# Fitting an antibody to the surface of AlgR

AlgR, a two-component response regulator from Pseudomonas, poses a problem of mixed chemistry. At this site, greasy side chains lie among charged and polar ones. A binder has to cover the former while giving the latter partners to replace the water they lose.

Our binder is an antibody Fv, numbered sequentially along each chain. Every structure here is modelled, and every binding outcome is predicted rather than measured.

Target: MIYFIADHKYVTLRHEGGEVLLDEPLKALEDEFGDRFVRIHRNALVARERIERLQRTPLGHFQLFLRGLNGDALIVSRRHVAGVRKMMQQL

Starting design: VH: EVQLVESGGGLVQPGGSLRLSCATSGFIDINYGDSWVRQPPGKALEWLGFIRYRSKGGTTEYSASVKGRFSISRDNSQSILYLQMNTLRAEDSATYYCARKSELFPTRFYWGQGTSVTVSS VL: DIVMTQSPSSLAVSAGEKVTMSCKSSQSVLSSDYGINRLAWYQQKPGQSPKLLIYWVATRKSGVPDRFTGSGSGTDFTLTINGVQAEDLAVYYCKQDVGLFTFGGGTKLELK

Folding the sequences together gives this model.
């Protein structure tokens, strides 16, 4: 499992073989998988083991790169940046 | 490797109809936003319409220039996106592209090679 | 719909010159869900499909040369090419995708 992303009624789970739509709320998934996943945005959880790097963009946002996504990046919300950075320092 | 391949273009008379197809392959993601875009010879790209991500209900929107004449549909079981064009006019002559995007990953924006449509007597 | 207005429609420059082109949106392109402006720049060379250069206003896609820079805020955005090269001859489009996406009319870059 790589990420969970909420959008309206559904949560998209990304795994190595593709994506599936789930109807569980993101908070329930966070409670179930909290040891292995970190919240990066109000609607996104990412697998801790898949985090490759956190990078500041030219306009001061933060993007997160995950292994297995071919250089695609996710936005980390401002309120979650500190938590993600602290978690990466402890790895 | 991901691909989008347009087909169904050709020569058609004014007032006629044509259906374009966009075959998609190599995509493992299931939650896409798909669009049709056209480019008349020597002119700018023109967005025609969009079919929303499955997670947002898969509803359609169209530009004012084609609303009521064109319709977009998607057959997820066959991985095909369609553009039905009715009441064609000379100004609809263009290369037509399908495009697919991810909501979250701006680098996941893909184009087909285009198919040519000529509306002429 | 959000209307994207680009200017100028074309410009001609000598190799090595700095060029600047403008994109204005009719309303905000800020994503409320992600707190970012969803403004991108594309390059289209003759006979090719458009290619992404810059996303989120100023973030270069991997592999895009440093001479391409994006800037702007609110509804006013700029693409700058610092030291134009022959391979940069193309039409440049801005695009918003805060929901349905739309393109600007393009700016054609020509070599003198």
């Amino acid at each position: 499992m790589i990420y969970f992303i909420a959008d309206h009624k559904y949560v998209t789970l990304r795994h190595e073989g593709g994506e599936v739509l789930l109807d569980e709320p993101l908070k329930a998934l966070e409670d179930e998988f909290g040891d292995r996943f970190v919240r990066i945005h109000r609607n996104a959880l990412v697998a801790r083991e898949r985090i490759e790097r956190l990078q500041r963009t030219p306009l001061g946002h933060f993007q997160l790169f995950l292994r297995g996504l071919n250089g695609d990046a996710l936005i980390v919300s401002r309120r979650h940046v500190a938590g993600v950075r602290k978690m990466m320092q402890q790895l | 490797e991901v691909q989008l391949v347009e087909s169904g273009g050709g020569l058609v008379q004014p007032g006629g109809s044509l259906r374009l197809s966009c075959a998609t392959s190599g995509f493992i993601d299931i939650n896409y936003g798909d669009s049709w875009v056209r480019q008349p010879p020597g002119k700018a790209l023109e967005w025609l319409g969009f079919i929303r991500y499955r997670s947002k209900g898969g509803t359609t929107e169209y530009s004012a220039s084609v609303k009521g004449r064109f319709s977009i549909s998607r057959d997820n079981s066959q991985s095909i996106l369609y553009l039905q064009m009715n009441t064609l006019r000379a100004e609809d002559s263009a290369t037509y592209y399908c495009a697919r995007k991810s909501e979250l990953f701006p680098t996941r924006f893909y184009w087909g090679q285009g198919t040519s449509v000529t509306v002429s007597s | 719909d959000i209307v994207m207005t680009q200017s100028p429609s074309s410009l001609a420059v000598s190799a090595g010159e700095k060029v600047t082109m403008s994109c204005k949106s009719s309303q905000s392109v800020l994503s409320s869900d992600y707190g970012i402006n969803r403004l991108a720049w594309y390059q289209q060379k003759p006979g090719q499909s458009p290619k992404l250069l810059i996303y989120w206003v100023a973030t270069r896609k991997s592999g895009v040369p440093d001479r391409f820079t994006g800037s702007g805020s609110g509804t006013d955005f700029t693409l700058t090419i610092n030291g134009v090269q022959a391979e940069d001859l193309a039409v440049y489009y801005c695009k918003q995708d805060v929901g349905l996406f739309t393109f600007g009319g393009g700016t054609k870059l020509e070599l003198k």

Each step modifies the current lead, which at first is the starting design.

## The heavy and light loops around the site

Step 1. Does heavy I28L with heavy D29Q retain, exceed or fall short of the current lead's binding?

Prediction: It retains it, and the lead stands. In CDR-H1, L28 trades packing on target G18 for a glancing contact with E19. Heavy Q29 gives up a salt bridge to target R14 but also removes a negative charge beside target E19, so loss and relief may cancel.

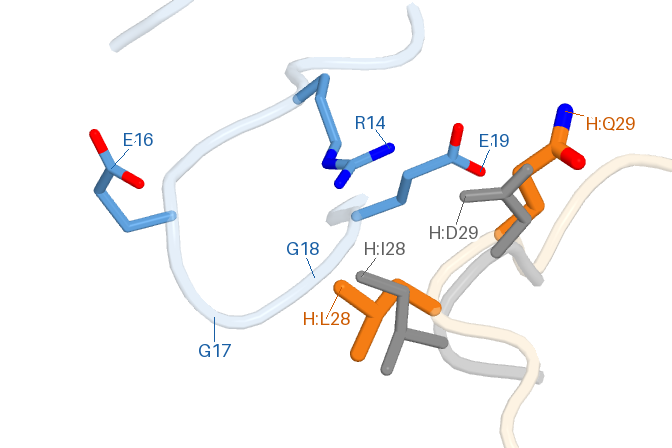
Heavy I28L and D29Q near target R14, G18 and E19, with old side chains gray, new ones orange and target residues blue. Dashes in these pictures mark polar contacts in a single prediction; the text goes by what most predictions agree on, which may be fewer bonds.

Step 2. In the model, do light Y34L and A58L tighten or loosen the complex?

Prediction: They loosen it greatly and are dropped. In the lead, light Y34 in CDR-L1 rests against target H41, and light A58 in CDR-L2 against target P58 and L59. The variant cannot be placed reliably, so its contacts are unknown and neither change can be singled out.

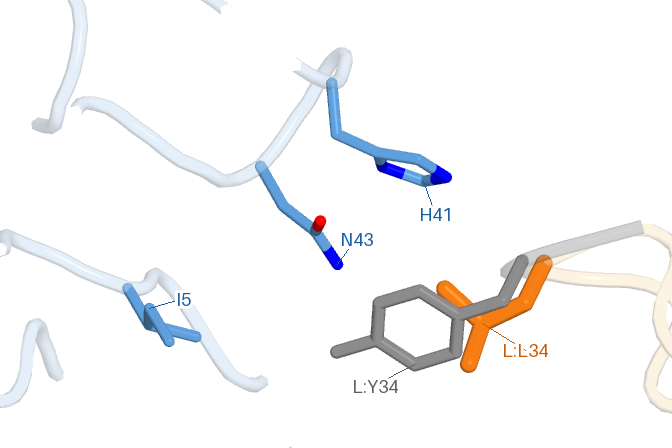
Light Y34L near target I5, H41 and N43, with the variant laid onto the earlier pose.

Step 3. With heavy F105Y and light Y34L, does the binder hold on any differently?

Prediction: Yes, it loses some grip, so neither change stays. In CDR-H3, Y105 keeps the phenylalanine's contacts with target Y3, L69 and D72 through L74, adding I5 and a hydrogen bond to Y3. Light L34 shifts from target H41 to I75. Leaving H41 or burying a hydroxyl could be costly, but the contacts do not settle it.

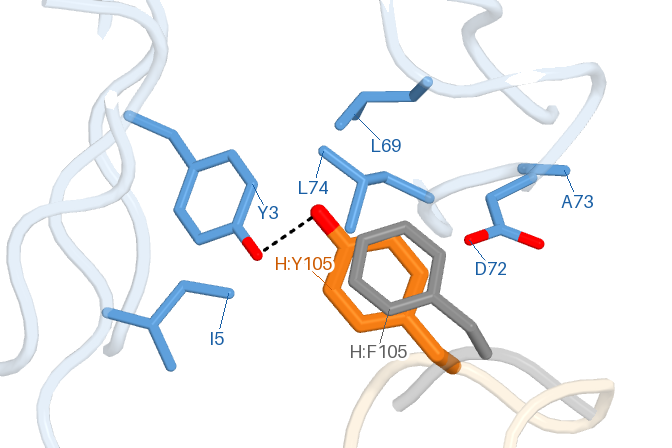
Heavy F105Y among target Y3, I5, L69, D72, A73 and L74.

Step 4. How does heavy I30V fare against the current lead?

Prediction: About equally, and it is not adopted. Valine preserves the backbone hydrogen bond to target E19 and the packing along E19, V20 and L21. Isoleucine's extra carbon seems dispensable.

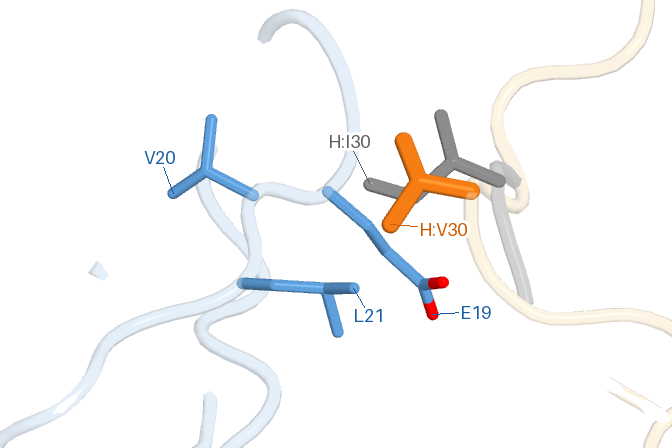
Heavy I30V beside target E19, V20 and L21.

Step 5. Should we expect light Y34E to boost binding?

Prediction: Yes, a boost is likely, and this becomes the current lead. Tyrosine simply leans on target H41. Glutamate also hydrogen-bonds to it, touches target I75 and pairs backbone to backbone with target R78. A carboxylate plausibly suits the polar histidine ring better.

Elsewhere, heavy R52 gains a salt bridge to target D7, and heavy L104 gains contact with target H41 and a backbone hydrogen bond to I75. Packing contacts with target A73 and P58 are lost.

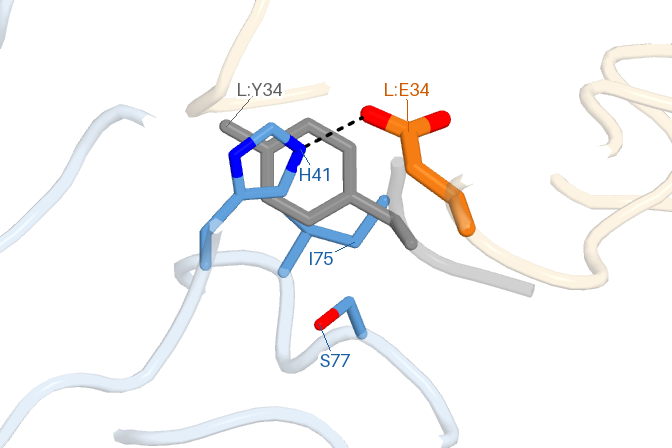
Light Y34E near target H41, I75 and S77, with the old binder laid onto the new pose.

## CDR-L2 and the heavy H2 and H3 loops

Step 6. True or false: does light A58I strengthen binding?

Prediction: False; binding gets much weaker, and alanine stays. Isoleucine touches target P58 as well as L59, while heavy L104 loses its packing against target I75. The added bulk may nudge the partners out of alignment.

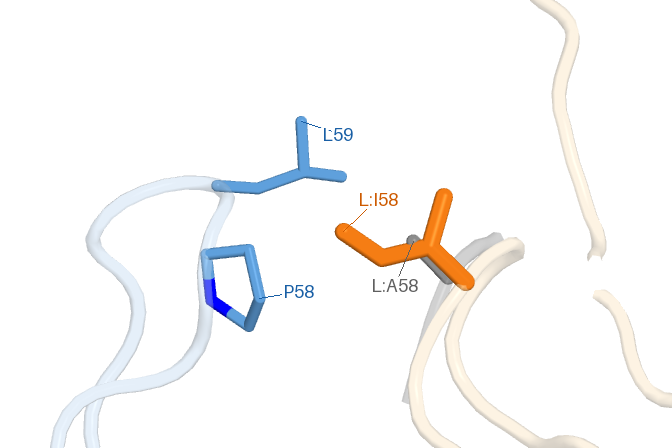
Light A58I beside target P58 and L59.

Step 7. Does heavy R54I with light W56S match, exceed or fall short of the current lead?

Prediction: It falls short and is set aside. In CDR-H2, R54 hydrogen-bonds to target T12 and lies against L21, whereas isoleucine finds no lasting partner. Light W56 covers target T57, Q63 and I75, whereas little serine only grazes L59. The salt bridge from heavy R52 to target D7 also goes. Either change could be responsible.

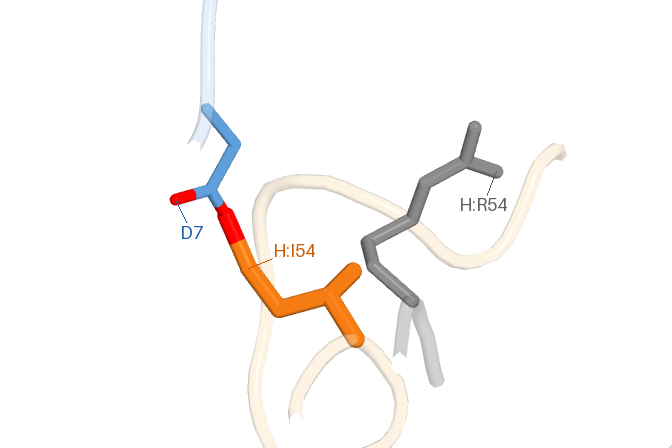
Heavy R54I near target D7, with the old binder laid onto the new pose.

Step 8. Do heavy R54K and P106T tighten or loosen the modelled complex?

Prediction: Neither, so the lead is unchanged. Heavy K54 lacks the bond to target T12 and only brushes L21, while heavy T106 skims target A73 as proline does. Heavy L104 lets go of target I75, and heavy F105 exchanges target D72 for I5. The contacts do not explain why these losses are tolerated.

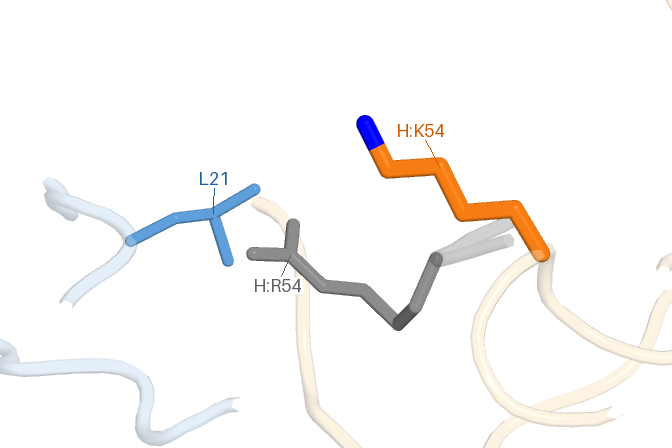
Heavy R54K near target L21, with the old binder laid onto the new pose.

Step 9. If we swap in light A58V, does the binder's hold change?

Prediction: Yes, it weakens sharply, and the change is discarded. Valine adds target P58 to alanine's contact with L59, but light V57 loses target L59 and heavy F105 loses target Y3. As with isoleucine, a branched side chain appears too large for this spot.

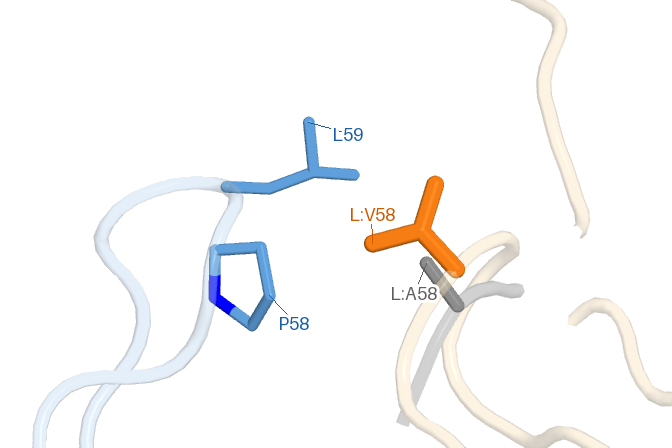
Light A58V beside target P58 and L59.

Step 10. How does heavy F109D compare with the current lead?

Prediction: It fares better and takes over as lead. Neither residue at this CDR-H3 position makes steady contact with AlgR. However, heavy R54 gains a salt bridge to target D7 and contact with H8, and light T59 meets target T57. The benefit is presumably indirect, perhaps through a shift in how the loops sit.

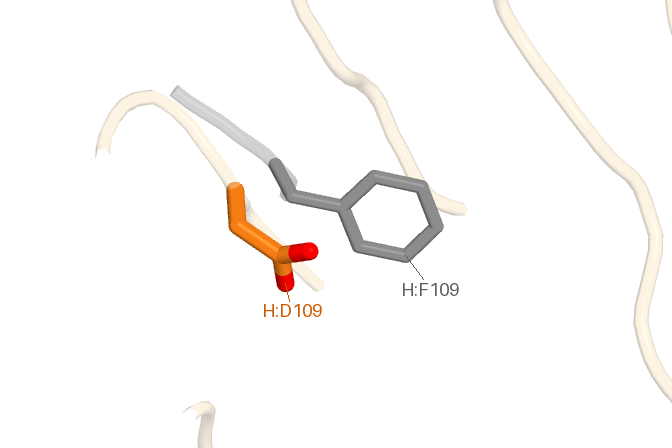
Heavy F109D, with no target residue close enough to draw.

Step 11. Are light W56E and A58T likely to boost binding?

Prediction: No, expect a steep decline; the lead stays. The model finds no dependable arrangement, so new contacts cannot be read. Glutamate replaces the broad ring covering target T57, Q63 and I75, and threonine puts a branch beside target L59. Both are plausible liabilities, but their effects cannot be separated.

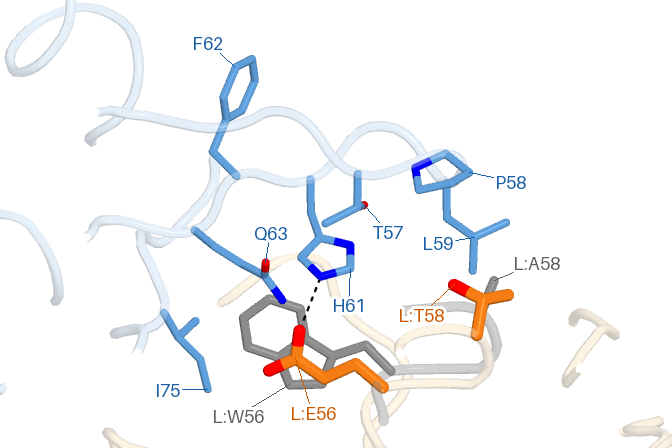
Light W56E and A58T near target T57, P58, L59, Q63 and I75.

## CDR-L1, CDR-H3 and CDR-H1

Step 12. True or false: do light G35Q and I36Q strengthen binding?

Prediction: False; binding is essentially unchanged, and neither is kept. Light position 35 stays at the fringe of target H61 and R78, while light Q36 keeps target H61 but loses I75. Heavy-chain contacts reshuffle, with S55 bonding to target D7 in place of R54, so gains may offset losses.

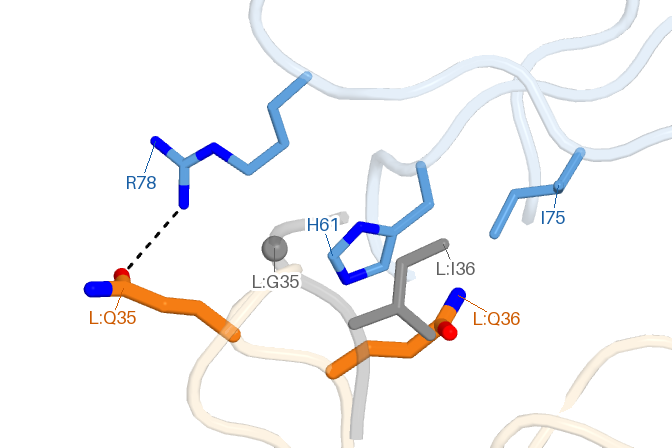
Light G35Q and I36Q near target H61, I75 and R78.

Step 13. Does heavy L104I with heavy R108Q retain, exceed or fall short of the lead's binding?

Prediction: It exceeds it, and both changes carry forward. Heavy I104 keeps leucine's contacts with target I5, H41 and I75, including the backbone bond, and adds N43, A44 and L74. Heavy Q108 replaces a salt bridge to target D72 with a hydrogen bond. Heavy D29 also gains a hydrogen bond to target Y3.

Isoleucine branches closer to the backbone than leucine and may fit this largely greasy patch more snugly, though neither change is tested alone.

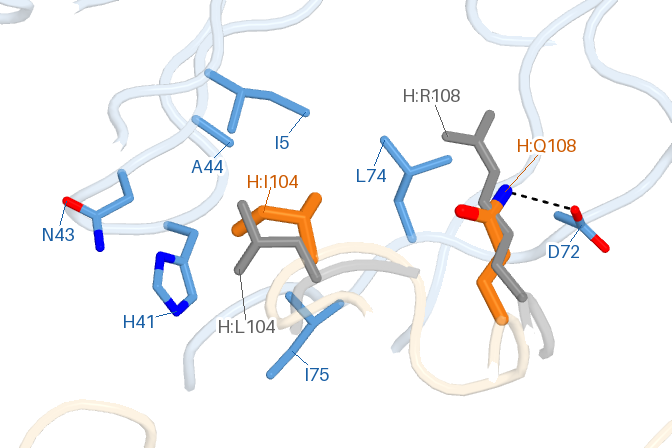
Heavy L104I and R108Q among target I5, H41, N43, A44, D72, L74 and I75.

Step 14. In the model, does light D33G tighten or loosen the complex?

Prediction: It loosens it severely, so aspartate stays. Light D33 lies against target R42 and forms a salt bridge with it. Glycine removes the charge and may make the loop floppier, but the variant's placement is too uncertain to show which matters.

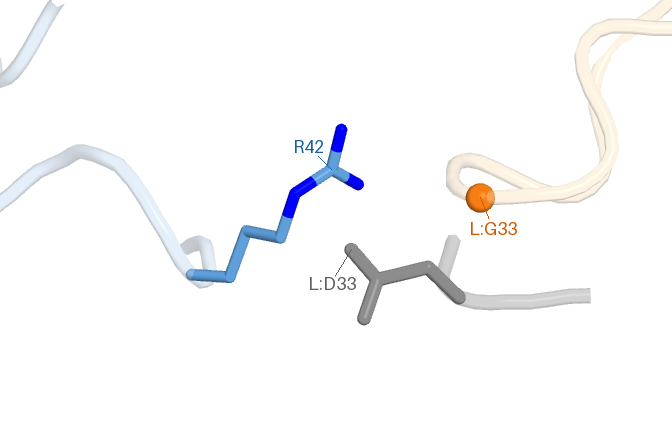
Light D33G beside target R42.

Step 15. With heavy I28T, does the binder hold on any differently?

Prediction: Yes, it holds far less well and is rejected. Threonine hydrogen-bonds to target R14 where isoleucine packs against it, and heavy E103 loses its contacts with target H41 and N43. An exposed hydrogen bond competes with water and may be a poor trade for nonpolar contact.

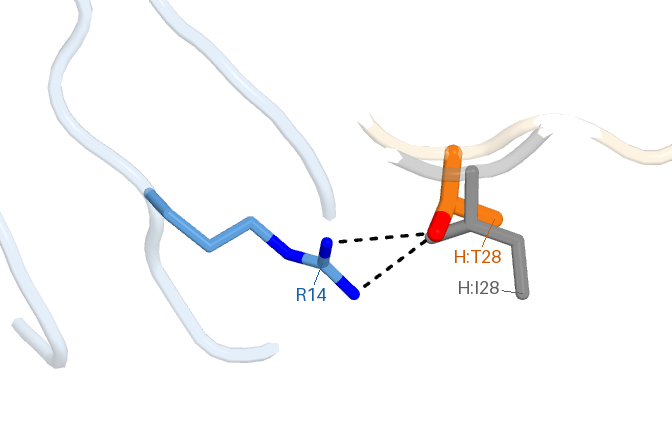
Heavy I28T beside target R14.

## The whole interface

The best design comes from step 13 and carries light Y34E with heavy L104I, R108Q and F109D. It is predicted to bind far better than the start, and its interface is modelled with confidence.

Final design: VH: EVQLVESGGGLVQPGGSLRLSCATSGFIDINYGDSWVRQPPGKALEWLGFIRYRSKGGTTEYSASVKGRFSISRDNSQSILYLQMNTLRAEDSATYYCARKSEIFPTQDYWGQGTSVTVSS VL: DIVMTQSPSSLAVSAGEKVTMSCKSSQSVLSSDEGINRLAWYQQKPGQSPKLLIYWVATRKSGVPDRFTGSGSGTDFTLTINGVQAEDLAVYYCKQDVGLFTFGGGTKLELK

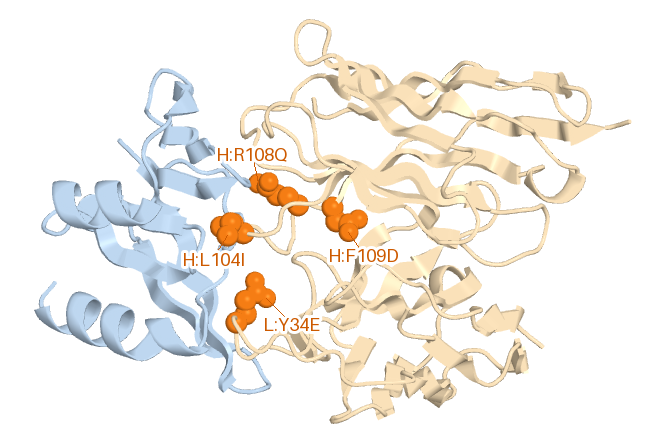
The final complex, with AlgR pale blue, the binder pale orange and side chains that differ from the start as orange spheres.

The predictions favor a hydrophobic center in CDR-H3: heavy I104 against target I5, L74 and I75, and heavy F105 against target Y3 and L74. Around it they favor matched polar partners, especially acidic light D33 and E34 for target R42 and H41. Neutral heavy Q108 serves for target D72, at least alongside heavy I104, and aspartate is preferred to phenylalanine at heavy 109 despite making no steady contact.

They also favor small alanine at light 58, nonpolar isoleucine or leucine at heavy 28, and probably tryptophan at light 56, which is only changed in pairs. They argue against enlarging light A58, stripping light D33 of its side chain or putting threonine at heavy 28. On this surface, an extra contact or hydrogen bond does not by itself improve predicted binding.